Q: What surface of the target does this minibinder cover?

A: The target is a SnoaL-like domain-containing protein, and the site spans helix, strand and loop, mixing aromatic and charged side chains. All structures and outcomes here are computational predictions, with no binding measurements behind them.

Q: The target sequence is: MVAEDQVRAIADYFRMWVARDFSRFDELFSPRCRYEECYGPIYEGAEELHRWIAHMLEVQRVTAWDIHDVVPAADGRSVTVTWTFAAAEQEAYVFDGCSLIHFDDEGRIDRVREFRADHERCFPQRRHGEVAA

The starting binder is: MAGVSEETLKLLEEFIEERPEFVEKVIEEAAKEGADPEEILNQHGYQPDNHKQRLLVFQNRDFRKAIIAYVAEKAEEARR

Backbone model:
Amino acid sequence: MVAEDQVRAIADYFRMWVARDFSRFDELFSPRCRYEECYGPIYEGAEELHRWIAHMLEVQRVTAWDIHDVVPAADGRSVTVTWTFAAAEQEAYVFDGCSLIHFDDEGRIDRVREFRADHERCFPQRRHGEVAA
Amino acid sequence: MAGVSEETLKLLEEFIEERPEFVEKVIEEAAKEGADPEEILNQHGYQPDNHKQRLLVFQNRDFRKAIIAYVAEKAEEARR
């Protein structure tokens, strides 16, 4: 499986959340996938993943999930992506993150490890009001 | 609760006030025989439809300890 196909699968997965259309989820994911969600929960297997997705569709509306960096592993089996995630529940929110995504021999996603970070950053060593020329 | 900062206690009180039915449900499930309060909290923690509350339940170490202890105490009281 080439890295371009793997990146497309990741982008397609992210788009499912924005479109709220998971009709092709099982084409992209192994039925034995382990998904480590950035909040802390771990979901194992298609049944747990389907329940999680169904619940989140009832309470969360993803408005954007934009990929920034794409880092394929040398062995051709994993891709790491960085991203910004935006959603609304009672309030709108945004955070950054990183996903380590592994693909099985059939080219389906069989492991996801998600990490989040606050979107707001700072420059503790820069003086306010100074702009680079 | 011994060793819990005043800030964490305030967060816990606010959480209980905002989500009393969630907390009550977790306590009821934790009161069942063989139940582990931490496991029950984990099973229900994504159900509050509030991003900040999911962060408190899963990512804030001090808050997690406080709410688990609270649930365990209330579950013991409920078993009477």
């Amino acid at each position: 499986m080439v890295a371009e196909d793997q990146v497309r699968a990741i982008a397609d997965y992210f788009r499912m959340w924005v479109a709220r259309d998971f009709s092709r989820f099982d084409e992209l994911f192994s039925p034995r996938c382990r998904y480590e969600e950035c909040y802390g929960p771990i979901y194992e297997g298609a049944e747990e993943l389907h329940r999680w997705i169904a619940h989140m569709l009832e309470v969360q509306r993803v408005t954007a999930w934009d990929i920034h960096d794409v880092v394929p592993a040398a062995d051709g089996r994993s891709v790491t992506v960085t991203w910004t995630f935006a959603a609304a529940e009672q309030e709108a929110y945004v955070f950054d993150g990183c996903s380590l995504i592994h693909f099985d021999d059939e080219g389906r996603i069989d492991r996801v490890r998600e990490f989040r970070a606050d979107h707001e950053r700072c420059f503790p060593q820069r003086r306010h009001g100074e702009v680079a020329a | 609760m011994a060793g819990v900062s005043e800030e964490t206690l305030k967060l816990l009180e606010e959480f209980i006030e905002e989500r009393p039915e969630f907390v009550e449900k977790v306590i009821e499930e934790a009161a069942k025989e063989g139940a582990d309060p931490e496991e029950i909290l984990n099973q229900h923690g994504y159900q509050p439809d509030n991003h900040k509350q999911r962060l408190l339940v899963f990512q804030n170490r001090d808050f997690r300890k406080a709410i688990i202890a609270y649930v365990a105490e209330k579950a013991e009281e409920a078993r009477r």

What do the binder substitutions Glu18→Asp and Gln59→Ile do?

A: Predicted binding is reduced. An acid in helix 1 shortens and an amide in helix 4 turns hydrophobic, but neither design has a reliable placement on the target, so contacts cannot explain why.

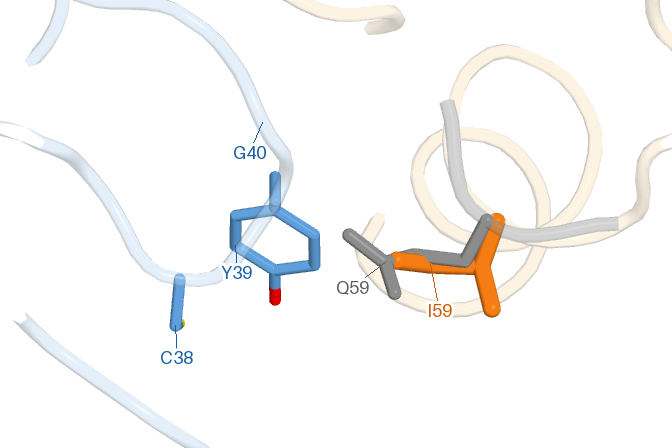
Gln59→Ile near target Cys38, Tyr39 and Gly40, with the old side chain gray, the new one orange and target residues blue. Here and below, any dashes link polar atoms that lie close in one sampled model; the text goes by what most predictions agree on, which may be fewer bonds.

Q: What about Arg19→Lys with Asn50→Gln?

A: This variant is predicted to bind worse than the start. Both loop substitutions are conservative, and the binder's position stays uncertain.

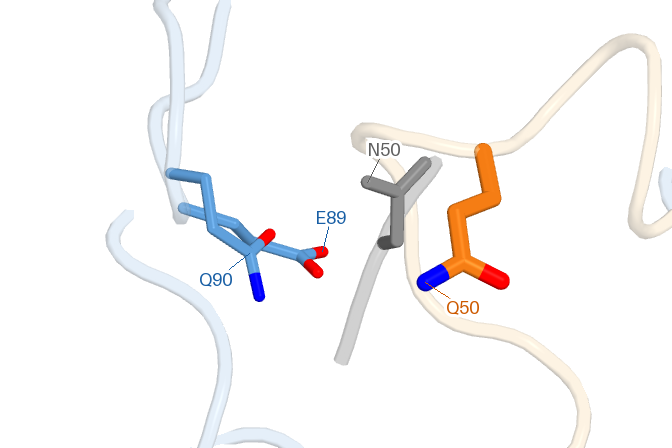
Asn50→Gln beside target Glu89 and Gln90.

Q: And Gln47→Arg with Phe58→Leu?

A: The pair is predicted to be roughly neutral, so it is not kept. Helix 3 gains a charge and helix 4 loses a ring, without settling the placement.

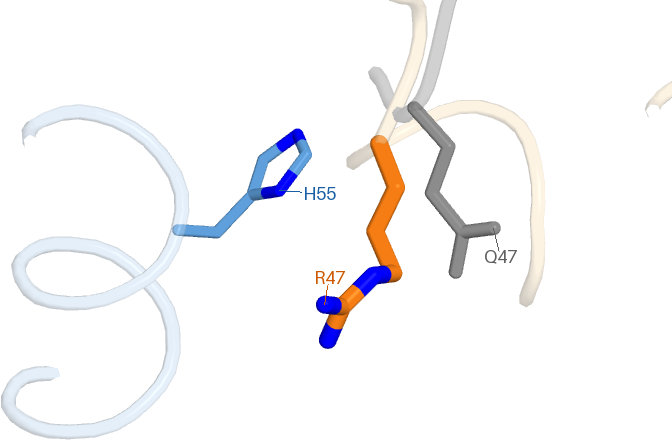
Gln47→Arg with target His55.

Q: How do Tyr46→Glu and His51→Ala fare?

A: They are predicted to be deleterious. Helices 3 and 4 each lose a ring, though there is no dependable interface to interpret.

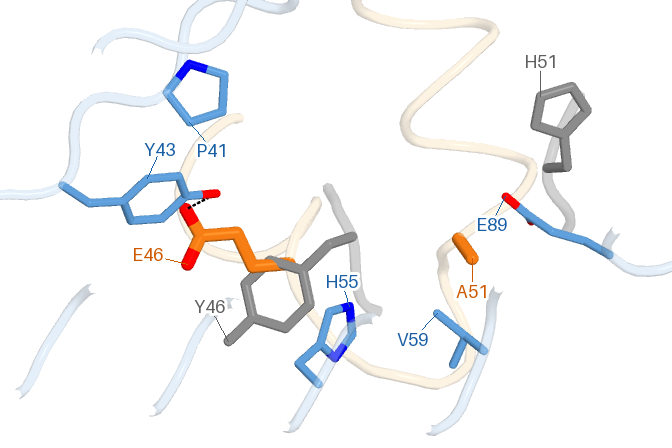
His51→Ala and Tyr46→Glu, the old binder overlaid on the new pose, with target Pro41, His55 and Glu89.

Q: What follows from Asp49→Lys and Gln59→Tyr?

A: Predicted binding is reduced. A loop charge reverses and helix 4 gains an aromatic group, with the docking still unresolved.

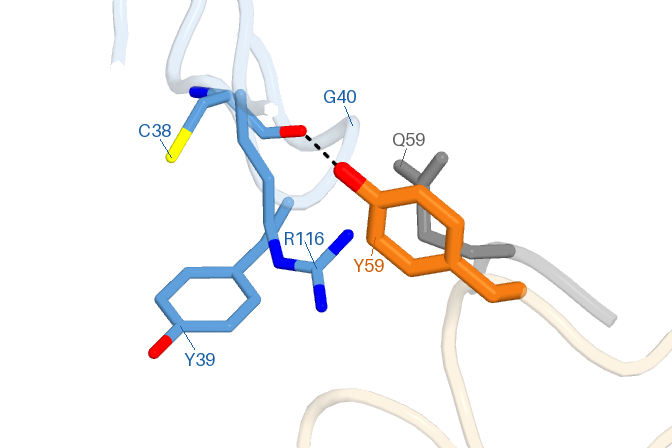
Gln59→Tyr near target Cys38, Tyr39 and Arg116.

Q: And the neighbouring substitutions Arg54→Ala and Leu55→Tyr?

A: The variant is predicted to bind worse. Helix 4 sheds a long cationic side chain and gains a ring, but no trustworthy contacts account for the result.

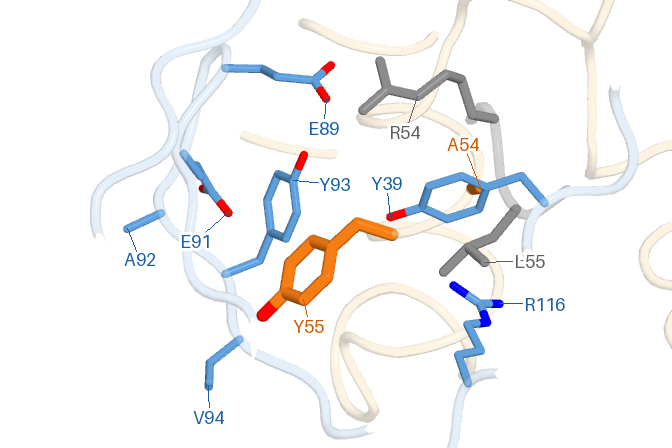
Arg54→Ala and Leu55→Tyr among target Tyr39, Glu89, Tyr93 and Arg116.

Q: What about Asp49→Val with His51→Ser?

A: Together they are predicted to be deleterious. The loop acid becomes hydrophobic and the imidazole gives way to a small hydroxyl, again without a clear binding mode.

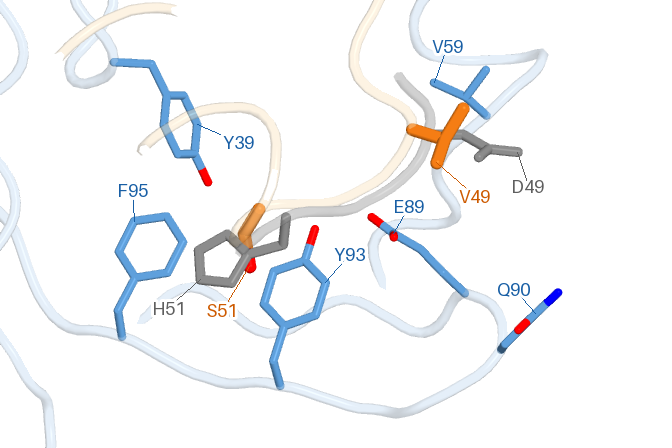
His51→Ser and Asp49→Val with target Tyr39, Val59, Gln90 and Tyr93.

Q: How about Gln47→His and Arg54→Tyr?

A: Predicted binding is reduced. Rings replace two flexible polar side chains, and their partners on the target remain uncertain.

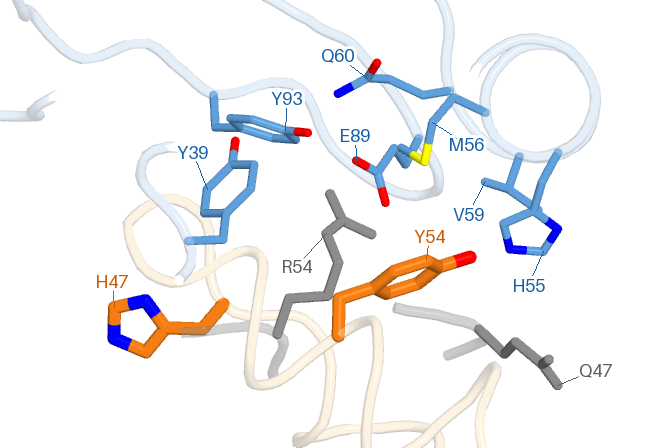
Arg54→Tyr and Gln47→His near target Tyr39, His55 and Glu89.

Q: And Tyr46→Thr with Arg54→His?

A: This is predicted to bind worse, leaving the start as the current lead. Both helical side chains shrink, but the placement is too doubtful to suggest a cause.

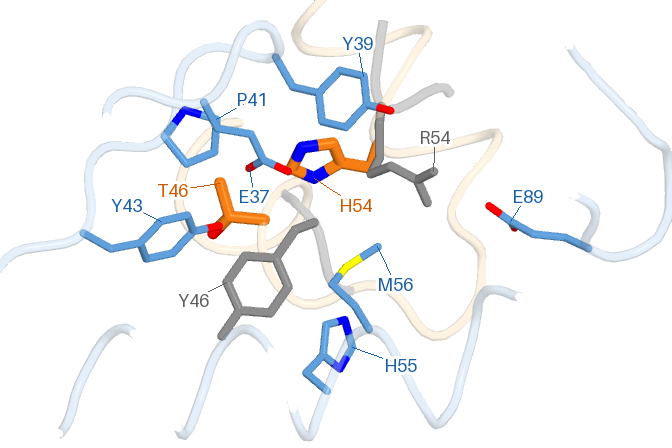
Arg54→His and Tyr46→Thr with target Tyr39, Pro41, His55 and Glu89.

Q: What do Arg19→Lys and Phe58→Tyr do?

A: Predicted binding is improved, and this becomes the current lead. The binder now takes a defined position, with its Tyr58 against target Tyr39 and Pro41, while its Lys19 makes no consistent contact. Tyrosine keeps a ring suited to aromatic and proline surfaces and adds a polar tip. It is the likelier contributor, although no variant isolates it.

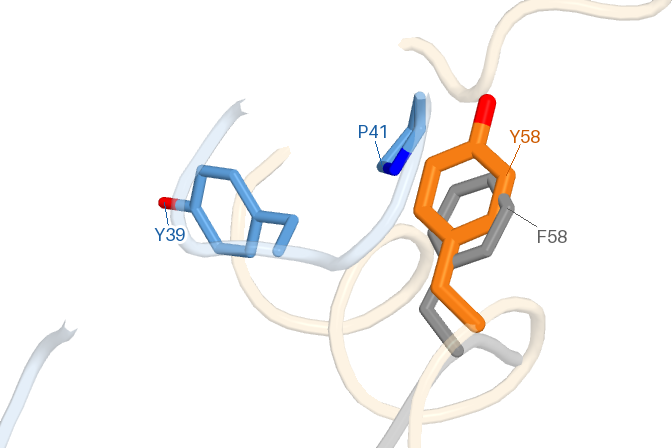
Phe58→Tyr beside target Tyr39 and Pro41.

Q: From there, what about Asn50→Arg and His51→Ile?

A: Predicted binding is greatly reduced, and the defined placement is lost. In the current lead, binder Asn50 rests on target Glu89. Binder His51, in helix 4, nestles among target Tyr39, Tyr93 and Phe95, hydrogen-bonds to Tyr39 and has a backbone hydrogen bond with Glu89. Isoleucine offers neither a ring nor a polar group, which may matter, but the bulky arginine could also contribute.

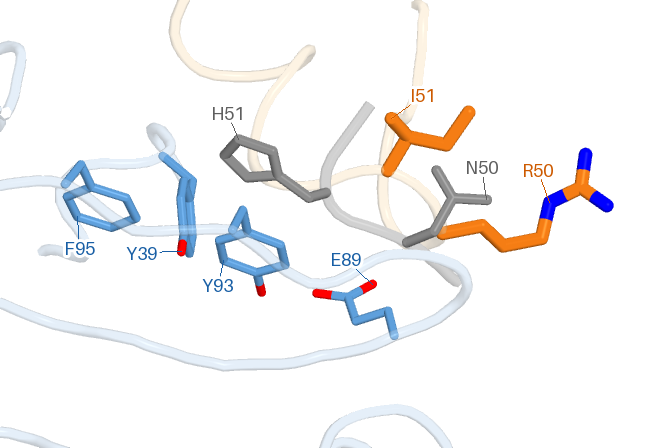
His51→Ile and Asn50→Arg with target Tyr39, Glu89, Tyr93 and Phe95.

Q: And Tyr46→Trp with Asn50→Ser?

A: The pair is predicted to be beneficial, and both carry forward. Neither ring at binder position 46 touches the target steadily, and serine only grazes target Glu89, where asparagine packed. These contacts do not explain the gain.

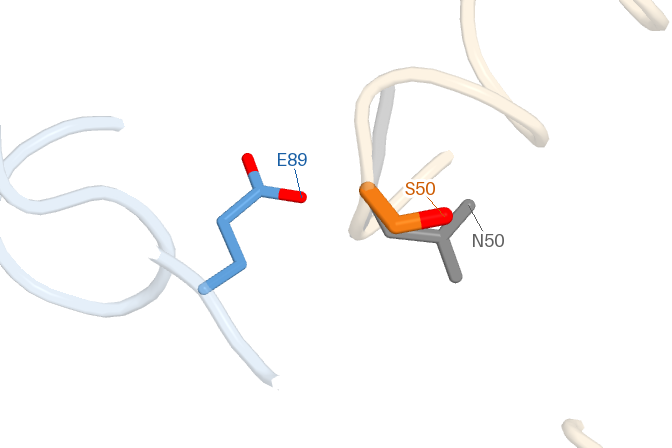
Asn50→Ser beside target Glu89.

Q: How do Gln47→Lys and Gln53→Tyr fare?

A: The variant is predicted to bind much worse. Binder Lys47 brushes target His55, where glutamine had no stable contact, and position 53 in helix 4 stays uninvolved. Binder Leu55 gains packing against target Arg116, but binder Pro48 loses its backbone hydrogen bond to target His55, a possible cost.

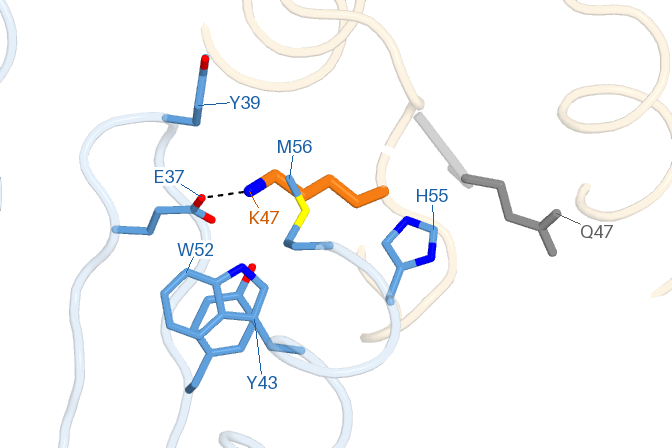
Gln47→Lys with target Trp52, His55 and Met56.

Q: What about Gln47→Lys with Pro48→Leu?

A: Predicted binding is greatly improved, making this the current lead. The backbone hydrogen bond to target His55 passes from binder position 48 to Lys47, which also lies against that histidine, while binder Leu48 has no lasting contact. Binder Trp46 now packs against target Pro41, Arg51 and Trp52. Hydrogen bonds from binder Arg54 to target Tyr93, and from binder Gln59 to the target Cys38 backbone, are lost.

Since Lys47 also appears in the previous variant, it seems insufficient alone. Removing the rigid loop proline may let helix 3 settle against the target.

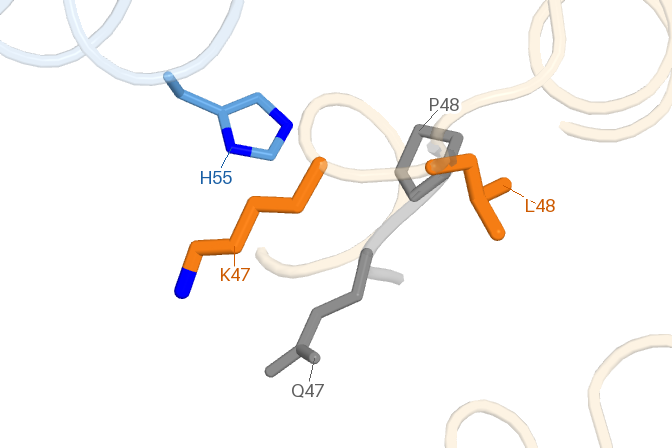
Gln47→Lys and Pro48→Leu beside target His55.

Q: And Asp49→Gly with His51→Tyr?

A: They are predicted to be strongly deleterious. Binder Asp49 packs against target Val59 and hydrogen-bonds to target Gln90, whereas glycine only skims target Val59 and Glu89. Binder Tyr51 keeps the aromatic packing and backbone bond but lacks the hydrogen bond to target Tyr39. Either substitution could be responsible.

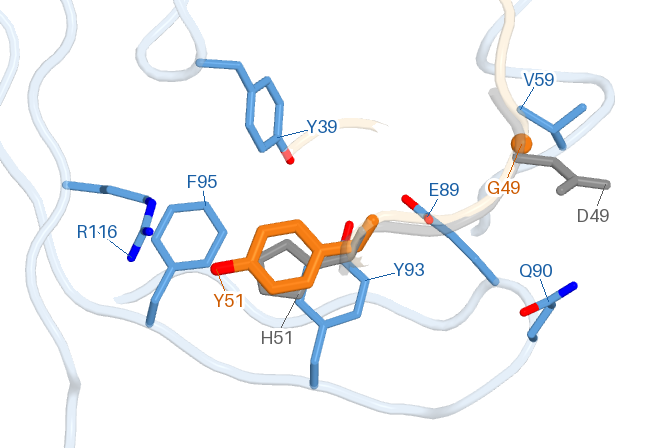
His51→Tyr and Asp49→Gly among target Tyr39, Val59, Gln90 and Tyr93.

Q: What do His51→Phe and Gln59→Gly do?

A: Predicted binding is reduced. Phenylalanine fits the same aromatic cluster but cannot hydrogen-bond to target Tyr39. Glycine gives up glutamine's packing on that tyrosine and the bond to its backbone. Binder Asp49 gains packing with target Gln90, while binder Trp46 and Leu55 lose theirs with target Pro41 and Tyr39, respectively. A looser hold on that tyrosine is a plausible cause.

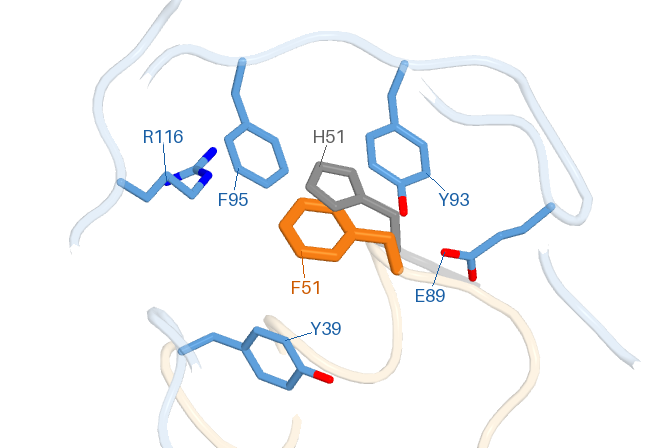
His51→Phe with target Tyr39, Tyr93 and Phe95.

Q: How about Ser50→Gln and Tyr58→Ala?

A: This variant is predicted to bind far worse, and it no longer docks reliably. In the current lead, binder Ser50 makes a backbone hydrogen bond with target Glu89. Glutamine might disturb that loop, and alanine probably cannot replace the ring covering target Tyr39 and Pro41.

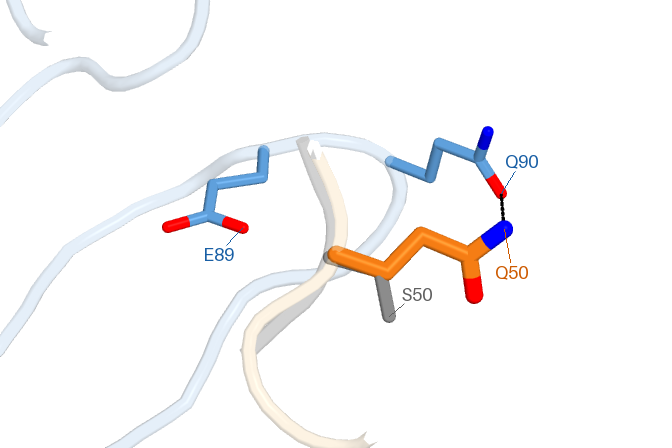
Ser50→Gln near target Glu89 and Gln90.

Q: And Lys47→Gly with His51→Val?

A: Predicted binding is sharply reduced, and the placement becomes uncertain. Glycine removes the side chain lying against target His55 and may loosen helix 3. Valine cannot reproduce histidine's ring packing or its bond to target Tyr39. The two effects cannot be separated.

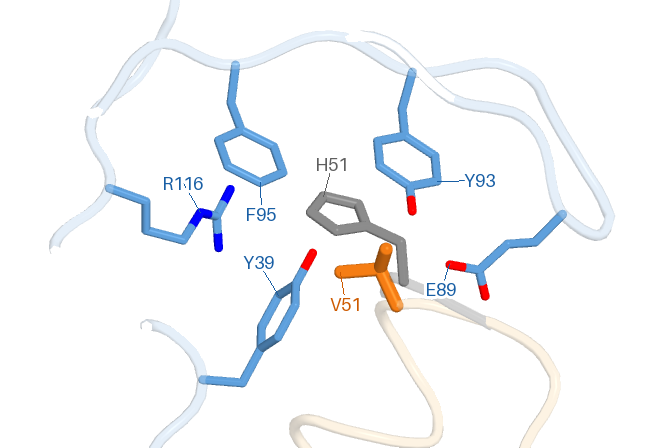
His51→Val with target Tyr39, Glu89, Tyr93 and Phe95.

Q: Which design is best overall?

A: The one carrying Arg19→Lys, Tyr46→Trp, Gln47→Lys, Pro48→Leu, Asn50→Ser and Phe58→Tyr. It is predicted to bind far better than the start, with a confidently modelled interface.

Its sequence is: MAGVSEETLKLLEEFIEEKPEFVEKVIEEAAKEGADPEEILNQHGWKLDSHKQRLLVYQNRDFRKAIIAYVAEKAEEARR

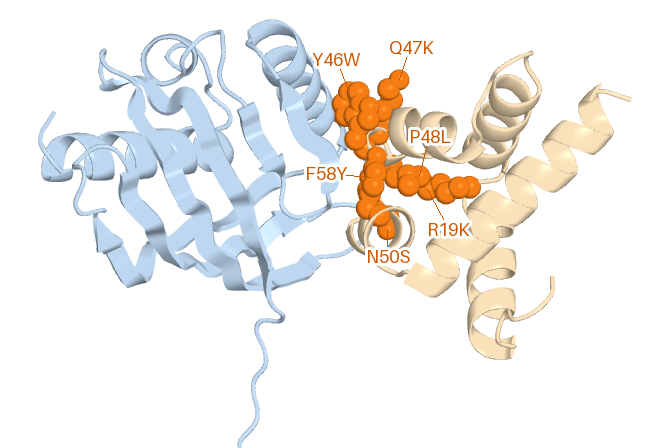
The whole final complex, with the target pale blue, the binder pale orange and side chains that differ from the start as orange spheres.

Q: What does this target want from a binder?

A: The predictions favor surrounding target Tyr39 with helix 4: a hydrogen-bonding ring at binder His51, an aromatic at Tyr58, an amide at Gln59 and a hydrophobic Leu55, which also reaches target Arg116. Positive charges at binder Lys52 and Arg54 form salt bridges with target Glu91 and Glu89, respectively.

In helix 3, they favor a large ring, Trp46, against target Pro41, Arg51, Trp52 and His55, with binder Lys47 also holding that histidine. In the binder's loop, acidic Asp49 bonds to target Gln90, and small Ser50 has a backbone bond with target Glu89.

They disfavor replacing binder His51, stripping the side chains at positions 47, 49, 58 or 59, and possibly keeping proline at 48. Because the substitutions come in pairs, each single-position preference remains an inference.